# A nanobody against a T9SS C-terminal target domain

A lysine projects from one strand of this site, beside an aromatic patch and a loop bearing two leucines. The target is a T9SS C-terminal target domain-containing protein from Ignavibacteria, and the binder is a nanobody. All structures and binding effects described here are computed, not measured.

Target sequence: MQFEFALEQNYPNPFNPVTTINFTLPNVGTTHELSQQAKLTVYNLLGQEVRTLVNEAKPAGSYQIQFDASDLPSGIYFYSLTYGNHIQTRKLALLK

Starting nanobody: QVQLQESGGGLVQAGGSLRLSCAASGRTSSILAMGWFRKAPGKEREFVAAIILSDGTTYYADSVKGRFAFSRDNAKNTVYLQMNSLKPEDTAVYYCVALDDSDDGNGLRPFYDYWGQGTQVTVSS

Co-folded model of the target and the binder:
């Protein structure tokens, strides 16, 4: 099975206070059973990390995670996914 | 696309003031936030200040709180950074930045979509 690296826009967006993030991690080398470190981090407008949602080795595949921002103030945030040499960042809007 | 043009940099004595300006042009209706970063020699770019255009909410780095203040002219798509009580440590190139509503993003920090060319601020003792 072949997977491509993708970070989807969260939904709902704007959200209050829970949103869903879907992402896909690609095959490592020539086999999709190998794993690399996946990191999904949320940053505020100042560039400070405010949450780590994923920080573990994961094999290729499709994943879904919920982000509960009940402890954060309303505003614009960034969420960034890294996996090997792949990186992608998107914006999310919290409206309480 | 959005273009950002800074102005107002220069040389000033410690304790003095400067006002930086940043004029946005192009697809300015898509801009969610505008702000400033600065880069001093030997340091990484650092967040200075930002304003959310929809409600006027402002954010400041702790190092500049109480000394720097935003204002804006919505008719000209321009933001201003009033810098008071300047210190030698404020010496840096100041970059205007903007964040638009697109999903396209640079994966590298800082995550802002548009960057001006920078204006030099030099504070002498």
């Amino acid at each position: 099975m072949q997977f491509e690296f993708a970070l989807e826009q969260n939904y709902p967006n704007p959200f209050n206070p829970v949103t869903t993030i879907n992402f896909t991690l690609p095959n490592v080398g020539t086999t999709h059973e190998l794993s690399q470190q996946a990191k999904l981090t949320v940053y505020n407008l100042l560039g400070q990390e405010v949450r780590t949602l994923v920080n573990e080795a994961k094999p290729a595949g499709s994943y879904q995670i919920q982000f509960d921002a009940s402890d954060l103030p309303s505003g614009i945030y960034f969420y960034s996914l890294t996996y090997g040499n792949h990186i992608q960042t998107r914006k999310l809007a919290l409206l309480k | 696309q959005v273009q950002l043009q800074e102005s107002g940099g220069g040389l000033v004595q410690a304790g003095g003031s400067l006002r930086l300006s940043c004029a946005a042009s192009g697809r300015t209706s898509s801009i969610l936030a505008m702000g400033w970063f600065r880069k001093a020699p030997g340091k990484e770019r650092e967040f200075v200040a930002a304003i959310i255009l929809s409600d006027g909410t402002t954010y400041y780095a702790d190092s500049v709180k109480g000394r720097f203040a935003f204002s804006r002219d919505n008719a000209k798509n321009t933001v201003y950074l009033q810098m008071n009580s300047l210190k030698p440590e404020d010496t840096a190139v100041y970059y205007c930045v903007a964040l638009d509503d697109s999903d396209d993003g640079n994966g590298l920090r800082p995550f802002y979509d548009y960057w001006g060319q920078g204006t030099q601020v030099t504070v002498s003792s």

Residues are numbered sequentially along each chain, without an antibody numbering scheme. Each step edits the running best, initially the starting nanobody.

## CDR3 and CDR2 at the leucine loop

Step 1 changes glycine 107 to methionine and tyrosine 112 to aspartate, both in CDR3. The variant is predicted to bind far less well than the running best. Originally, the Gly107 backbone hydrogen-bonds to target Thr89, and the Tyr112 side chain to the backbone of target Leu45. The variant has no reliable placement, and either edit could be responsible.

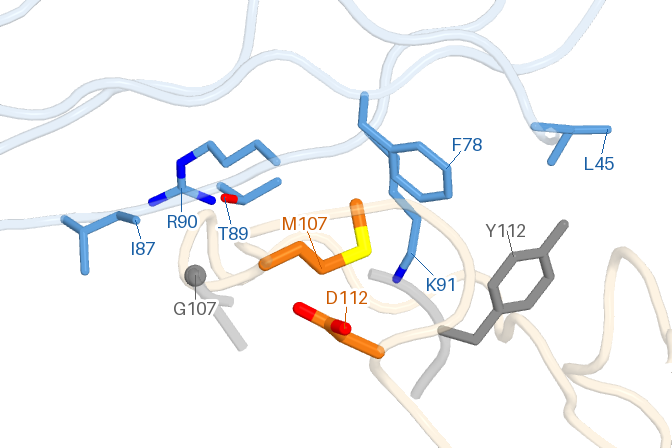
Glycine 107 to methionine and tyrosine 112 to aspartate, overlaid on the earlier pose near target Leu45 and Thr89, with old side chains gray, new ones orange and target residues blue. In every panel, a dashed line is a polar contact in that particular model; the discussion ignores those that don't recur across predictions.

Step 2 models tyrosine 59 to aspartate in CDR2, which appears to impair binding severely. The tyrosine rests against target Leu45 and Leu46, whereas the variant finds no dependable pose. A short, charged side chain is probably a poor cover for two leucines.

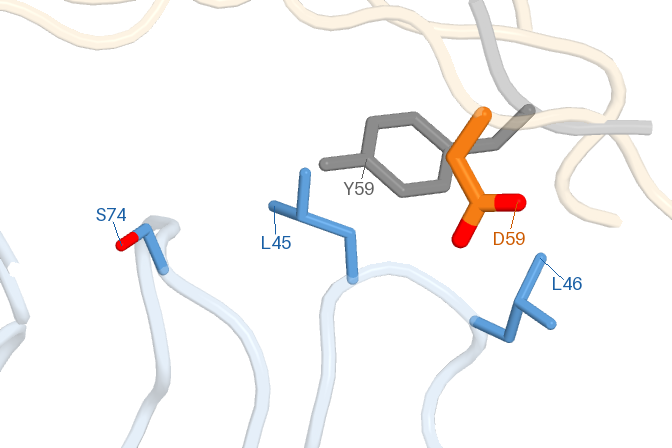
Tyrosine 59 to aspartate, with target Leu45 and Leu46.

## CDR3 across the strands

In step 3, the sequence carrying serine 102 to glycine and arginine 109 to glycine is predicted to bind more loosely. Gly102 keeps the backbone hydrogen bond to target Lys91, but Gly109 gives up the arginine's packing on target Tyr43. Binder Asp100 also loses its hydrogen bond and salt bridge to Lys91. Two added glycines may leave the loop too flexible.

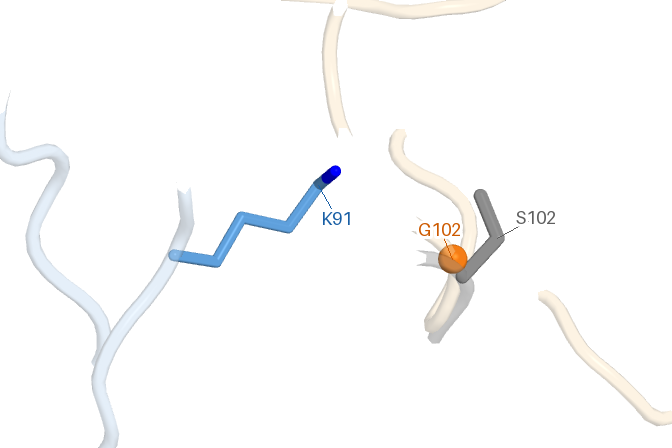
Serine 102 to glycine, with target Lys91.

Step 4, leucine 99 to valine in CDR3, is expected to strengthen binding. The leucine touches target Ile76, Phe78 and Lys91; valine keeps the latter two, and binder Ala33 now reaches target Leu45. The shorter hydrophobic side chain may let the surfaces settle closer. Val99 is carried forward.

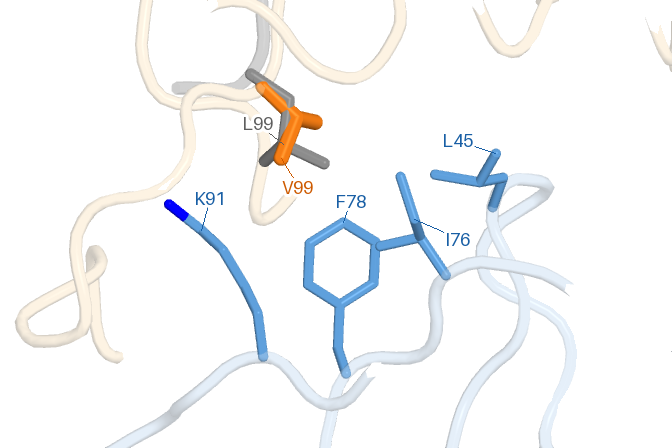
Leucine 99 to valine, with target Ile76, Phe78 and Lys91.

Step 5 combines arginine 109 to aspartate with tyrosine 112 to tryptophan. Predicted binding falls far short of the running best. Arg109 now both packs on target Tyr43 and hydrogen-bonds to the backbone of target Gly47, while Tyr112 bonds to target Leu45. The variant cannot be placed reliably; aspartate may be too short, or tryptophan the wrong shape.

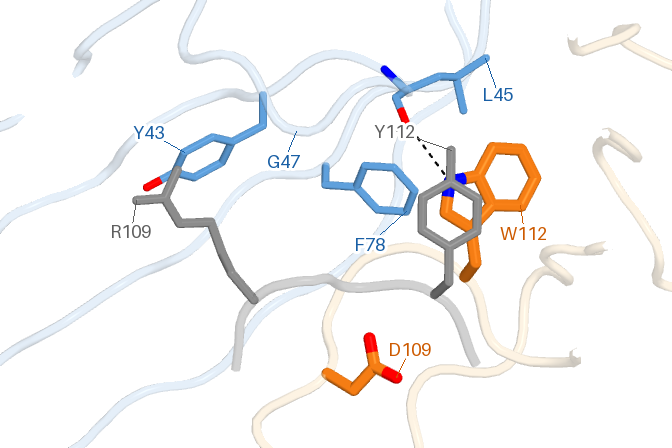
Arginine 109 to aspartate and tyrosine 112 to tryptophan, with target Tyr43, Leu45 and Gly47.

## Around the leucine loop

Step 6 models tyrosine 59 to serine, serine 102 to glutamine and arginine 109 to isoleucine, which together appear to impair binding greatly. Ser59 only grazes the target leucines, and Gln102 hardly reaches target Lys91. Ile109 packs on target Tyr43 and Gly47 but offers no side-chain hydrogen bond. The pose moves, and binder Ala33, Ile52 and Val99 lose hydrophobic contacts.

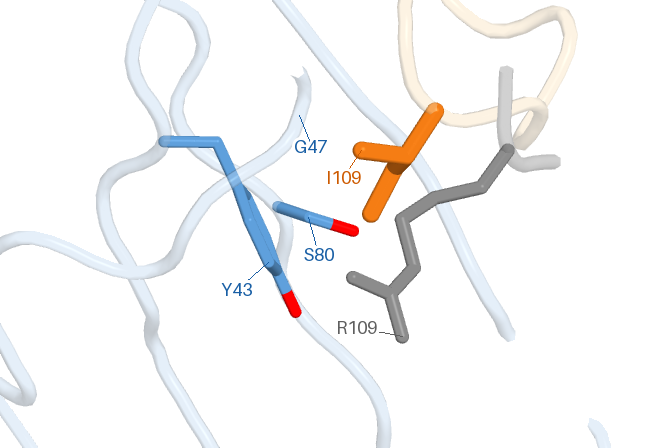
Arginine 109 to isoleucine, with target Tyr43 and Gly47.

In step 7, the sequence with isoleucine 52 to phenylalanine in CDR2 and tyrosine 112 to valine is predicted to bind much more loosely. Ile52 sits against target Leu45 and Gly75, and valine lacks the hydroxyl that Tyr112 offers Leu45. No trustworthy pose emerges, so the new contacts are unknown.

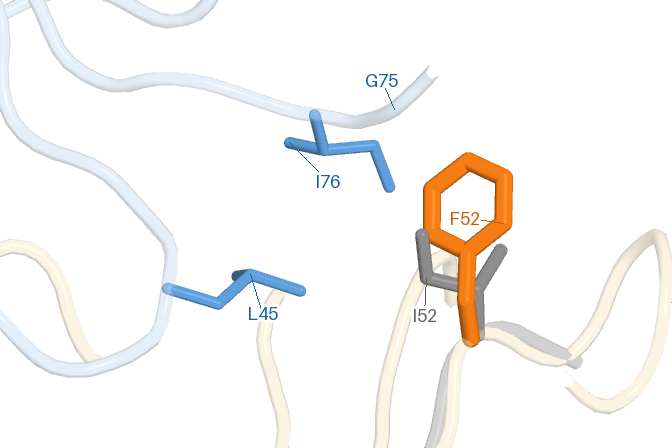
Isoleucine 52 to phenylalanine, overlaid on the earlier pose, with target Leu45, Gly75 and Ile76.

Step 8, tyrosine 112 to methionine alone, is expected to weaken binding sharply. Methionine packs against target Leu45, but the hydrogen bond to its backbone is gone. Hydrophobic contact alone seems insufficient here, consistent with the earlier replacements of this tyrosine.

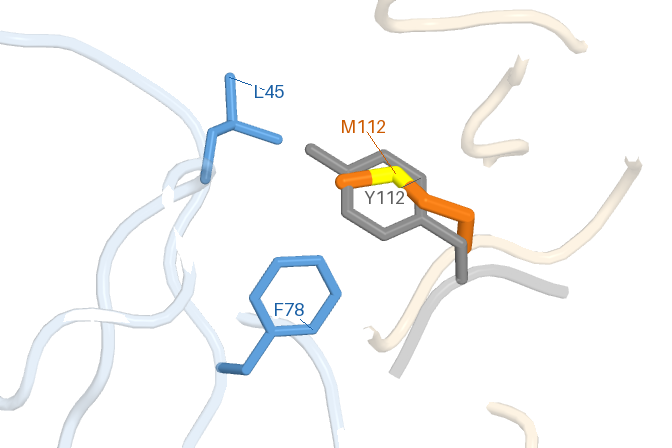
Tyrosine 112 to methionine, with target Leu45 and Phe78.

## CDR3 along the lysine strand

Step 9 changes aspartate 103 to asparagine, asparagine 106 to histidine and arginine 109 to glutamine. The variant is predicted to outperform the running best. Positions 103 and 106, previously in marginal contact, now hydrogen-bond through their backbones to target Arg90 and Thr89, respectively, and Asn103 packs on target Gln9. Gln109 preserves the contact with target Tyr43 and the bond to target Gly47, against which it also packs. The edits' individual shares are unresolved, and all three are carried forward.

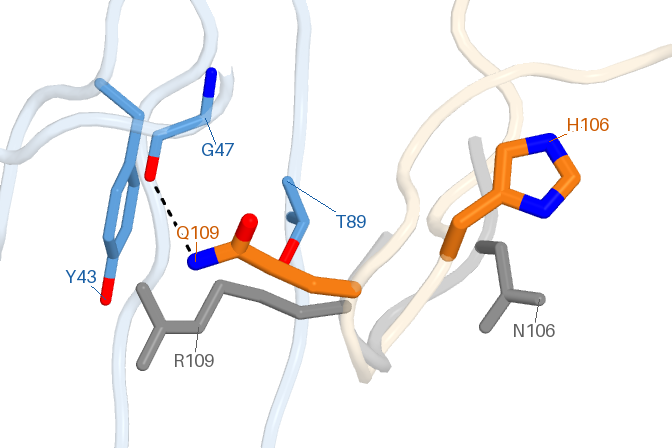
Arginine 109 to glutamine and asparagine 106 to histidine, with target Tyr43, Gly47 and Thr89.

Step 10 models glycine 105 to aspartate, which appears to impair binding. The glycine scarcely touches the strand, whereas aspartate packs on target Gln88 and bonds to the backbone of target Thr89. Binder Asn103 gains contacts too, but His106 loses its bond to Thr89 and Ala33 leaves target Leu45. The new contacts may come at the expense of the overall fit.

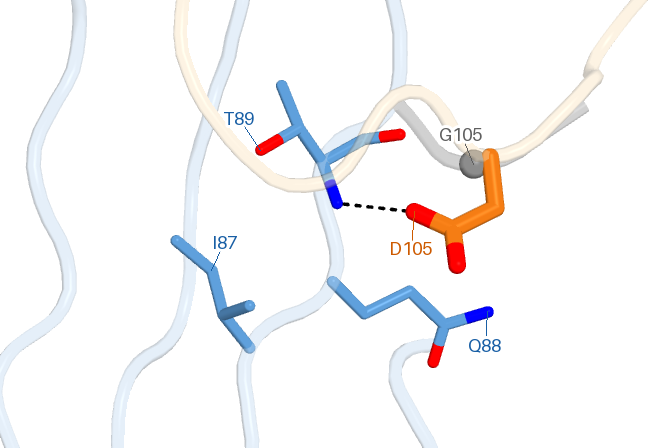
Glycine 105 to aspartate, with target Gln88 and Thr89.

## The hydrophobic surface and its borders

In step 11, the sequence containing tyrosine 59 to phenylalanine is predicted to bind about as tightly, and the running best stands. Both rings cover target Leu45 and Leu46, suggesting that the ring matters more than the hydroxyl.

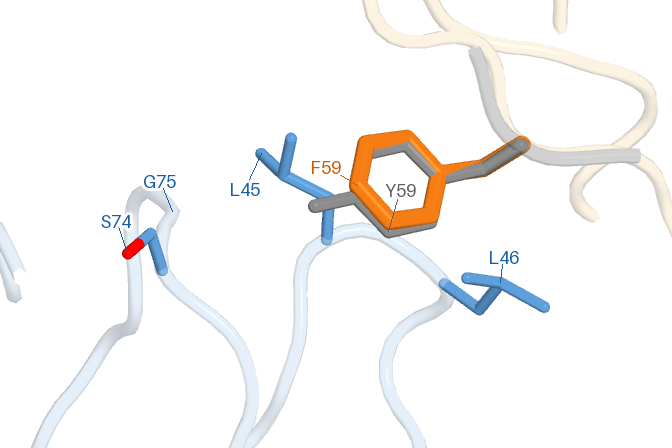
Tyrosine 59 to phenylalanine, with target Leu45 and Leu46.

Step 12 combines leucine 108 to lysine, phenylalanine 111 to tyrosine and aspartate 113 to serine, and is expected to weaken binding greatly. Beforehand, Leu108 packs on target Ile87, Phe111 lies against target Tyr43, Phe78 and Thr89, and Asp113 forms a salt bridge with target Lys91. The variant has no reliable pose. Added polarity at the hydrophobic contacts and removal of the acid are both plausible causes.

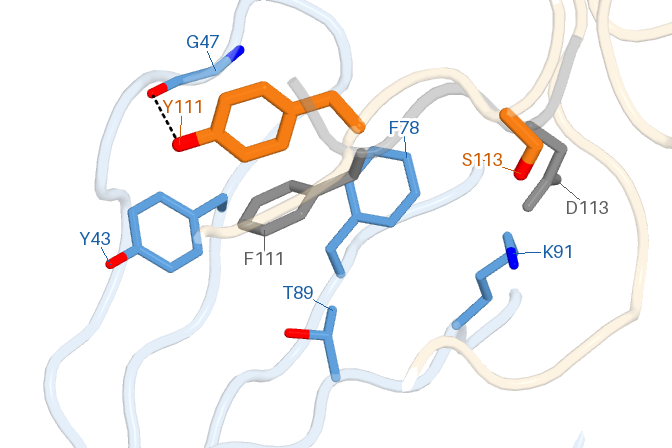
Phenylalanine 111 to tyrosine and aspartate 113 to serine, with target Tyr43, Phe78, Thr89 and Lys91.

Step 13 changes valine 99 to threonine, glycine 105 to leucine and phenylalanine 111 to leucine. Predicted binding is far below that of the running best. Thr99 trades packing on target Phe78 and Lys91 for a hydrogen bond to the lysine. Leu105 packs on target Thr89, which Leu111 no longer reaches. Binder His106, Gly107 and Gln109 all lose hydrogen bonds, suggesting a wider disturbance of CDR3.

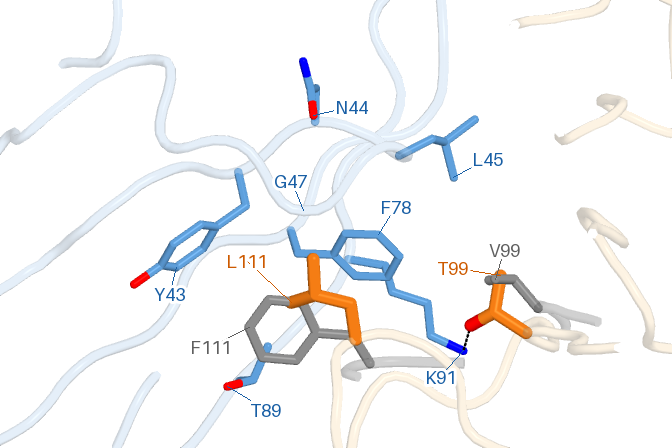
Phenylalanine 111 to leucine and valine 99 to threonine, with target Tyr43, Phe78, Thr89 and Lys91.

Step 14 models isoleucine 52 to phenylalanine, aspartate 100 to glutamate and glutamine 109 to asparagine, which appear to impair binding severely. Phe52 leaves target Leu45 and reaches target Leu95. Glu100 retains its backbone bond to target Lys91 but loses the salt bridge. Asn109 still bonds to target Gly47 but no longer packs there or on Tyr43. Each edit preserves general chemistry, so side-chain size probably matters.

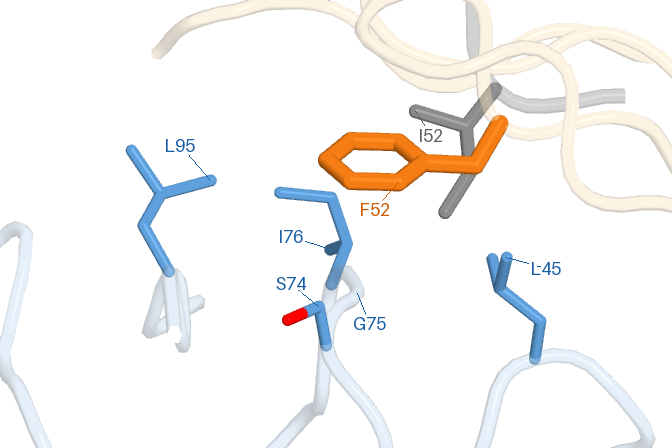
Isoleucine 52 to phenylalanine, with target Leu45, Gly75, Ile76 and Leu95.

## The middle of CDR3 and the CDR1 and CDR2 contacts

In step 15, the sequence with glycine 105 to aspartate and histidine 106 to tyrosine is predicted to bind far more loosely. Asp105 again engages target Gln88 and Thr89. Tyr106 packs on Thr89 and hydrogen-bonds to target Lys91, but lacks the histidine's backbone bond to Thr89. The drop exceeds that of the aspartate alone, suggesting that tyrosine adds a cost in this setting.

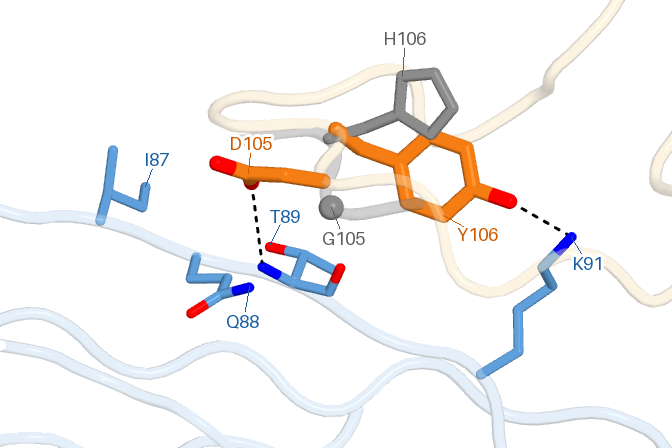
Histidine 106 to tyrosine and glycine 105 to aspartate, with target Gln88, Thr89 and Lys91.

Step 16, isoleucine 52 to valine with aspartate 104 to glutamate, is expected to leave binding about unchanged, and neither edit is kept. Val52 only brushes target Leu45 and Ile76, where isoleucine packs, and position 104 stays peripheral. The contacts do not explain why the lost packing is tolerated.

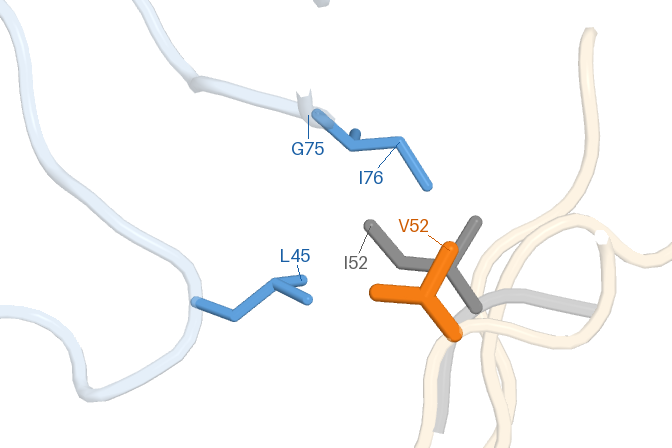
Isoleucine 52 to valine, with target Leu45, Gly75 and Ile76.

Step 17 changes alanine 33 to valine in CDR1 and glycine 105 to serine. The variant is predicted to bind better than the running best. Val33 keeps target Leu45 and adds target Ile76, which binder Leu32 releases. Unlike the glycine, Ser105 packs on target Phe78 and Lys91 and pairs backbone to backbone with target Thr89. Binder Asn103 and Asp104 gain backbone bonds to Lys91. A small, neutral side chain may let the loop lie along the strand, although Val33 could equally account for the gain. Both edits are carried forward.

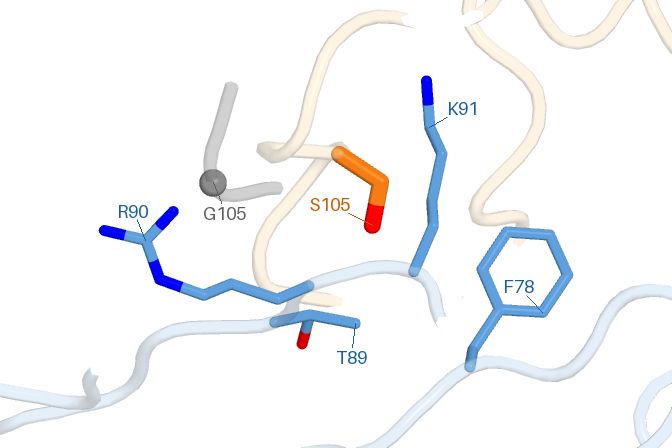
Glycine 105 to serine, with the old binder overlaid on the new pose, near target Phe78, Thr89 and Lys91.

Step 18 models serine 102 to glycine alone, which appears to leave binding essentially unaffected; the serine stays. Ser102 now bonds to target Lys91 through both backbone and side chain, and glycine keeps the backbone bond. This points toward position 109 as the problem in step 3, although the surrounding sequence differs.

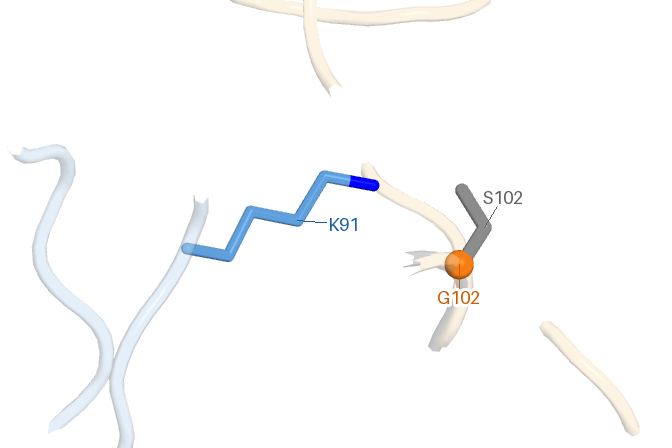
Serine 102 to glycine, with target Lys91.

In step 19, the sequence containing serine 102 to alanine is predicted to bind with similar tightness, and the running best is retained. Alanine also keeps only the backbone bond to target Lys91, so the hydroxyl seems dispensable.

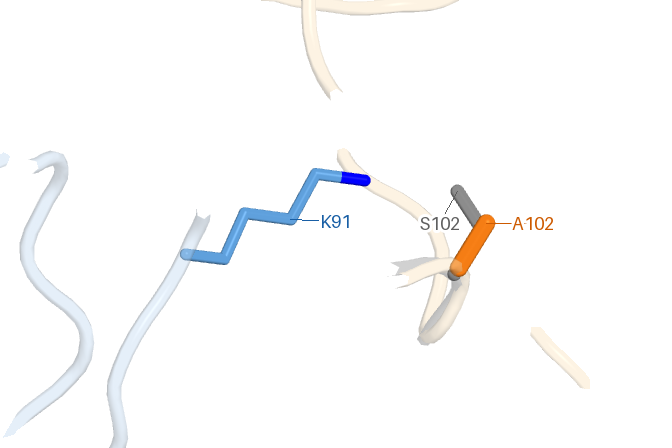
Serine 102 to alanine, with target Lys91.

## The complete interface

The best design overall comes from step 17 and carries Val33, Val99, Asn103, Ser105, His106 and Gln109. It is predicted to bind far better than the starting nanobody, with a confidently modelled interface.

Final nanobody: QVQLQESGGGLVQAGGSLRLSCAASGRTSSILVMGWFRKAPGKEREFVAAIILSDGTTYYADSVKGRFAFSRDNAKNTVYLQMNSLKPEDTAVYYCVAVDDSNDSHGLQPFYDYWGQGTQVTVSS

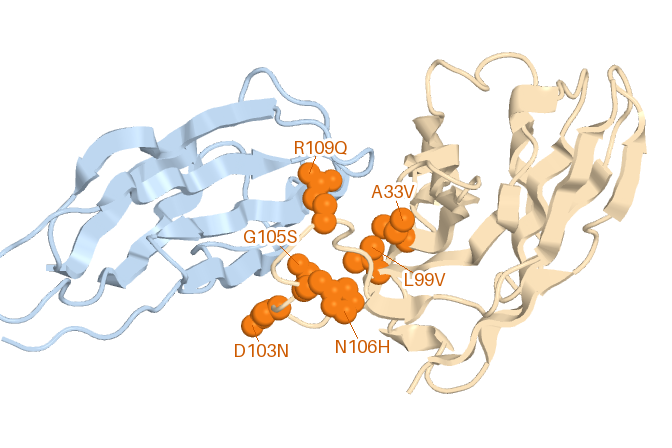
The final complex, with the target pale blue, the binder pale orange and side chains that differ from the start as orange spheres.

At target Leu45 and Leu46, the predictions favor hydrophobic cover: an aromatic ring at binder position 59, supported by framework Phe47 and branched aliphatic residues at 33 and 52. Tyr112 supplies a hydrogen bond to the Leu45 backbone, and every variant replacing it is predicted to bind far worse. Over target Tyr43 and Phe78, the preferred binder presents Val99, Phe111 and a residue at 109, such as glutamine, able both to pack and to bond to target Gly47.

Along target Thr89 to Lys91, the predictions favor backbone hydrogen bonds from CDR3, small neutral residues at binder positions 102 and 105, and Asp100 and Asp113 paired with the lysine. They disfavor aspartate at 59 or 105 and methionine at 112. On the weaker evidence of combined edits, they also disfavor phenylalanine at 52, very short side chains at 109, and changes to Gly107, Leu108 or Phe111.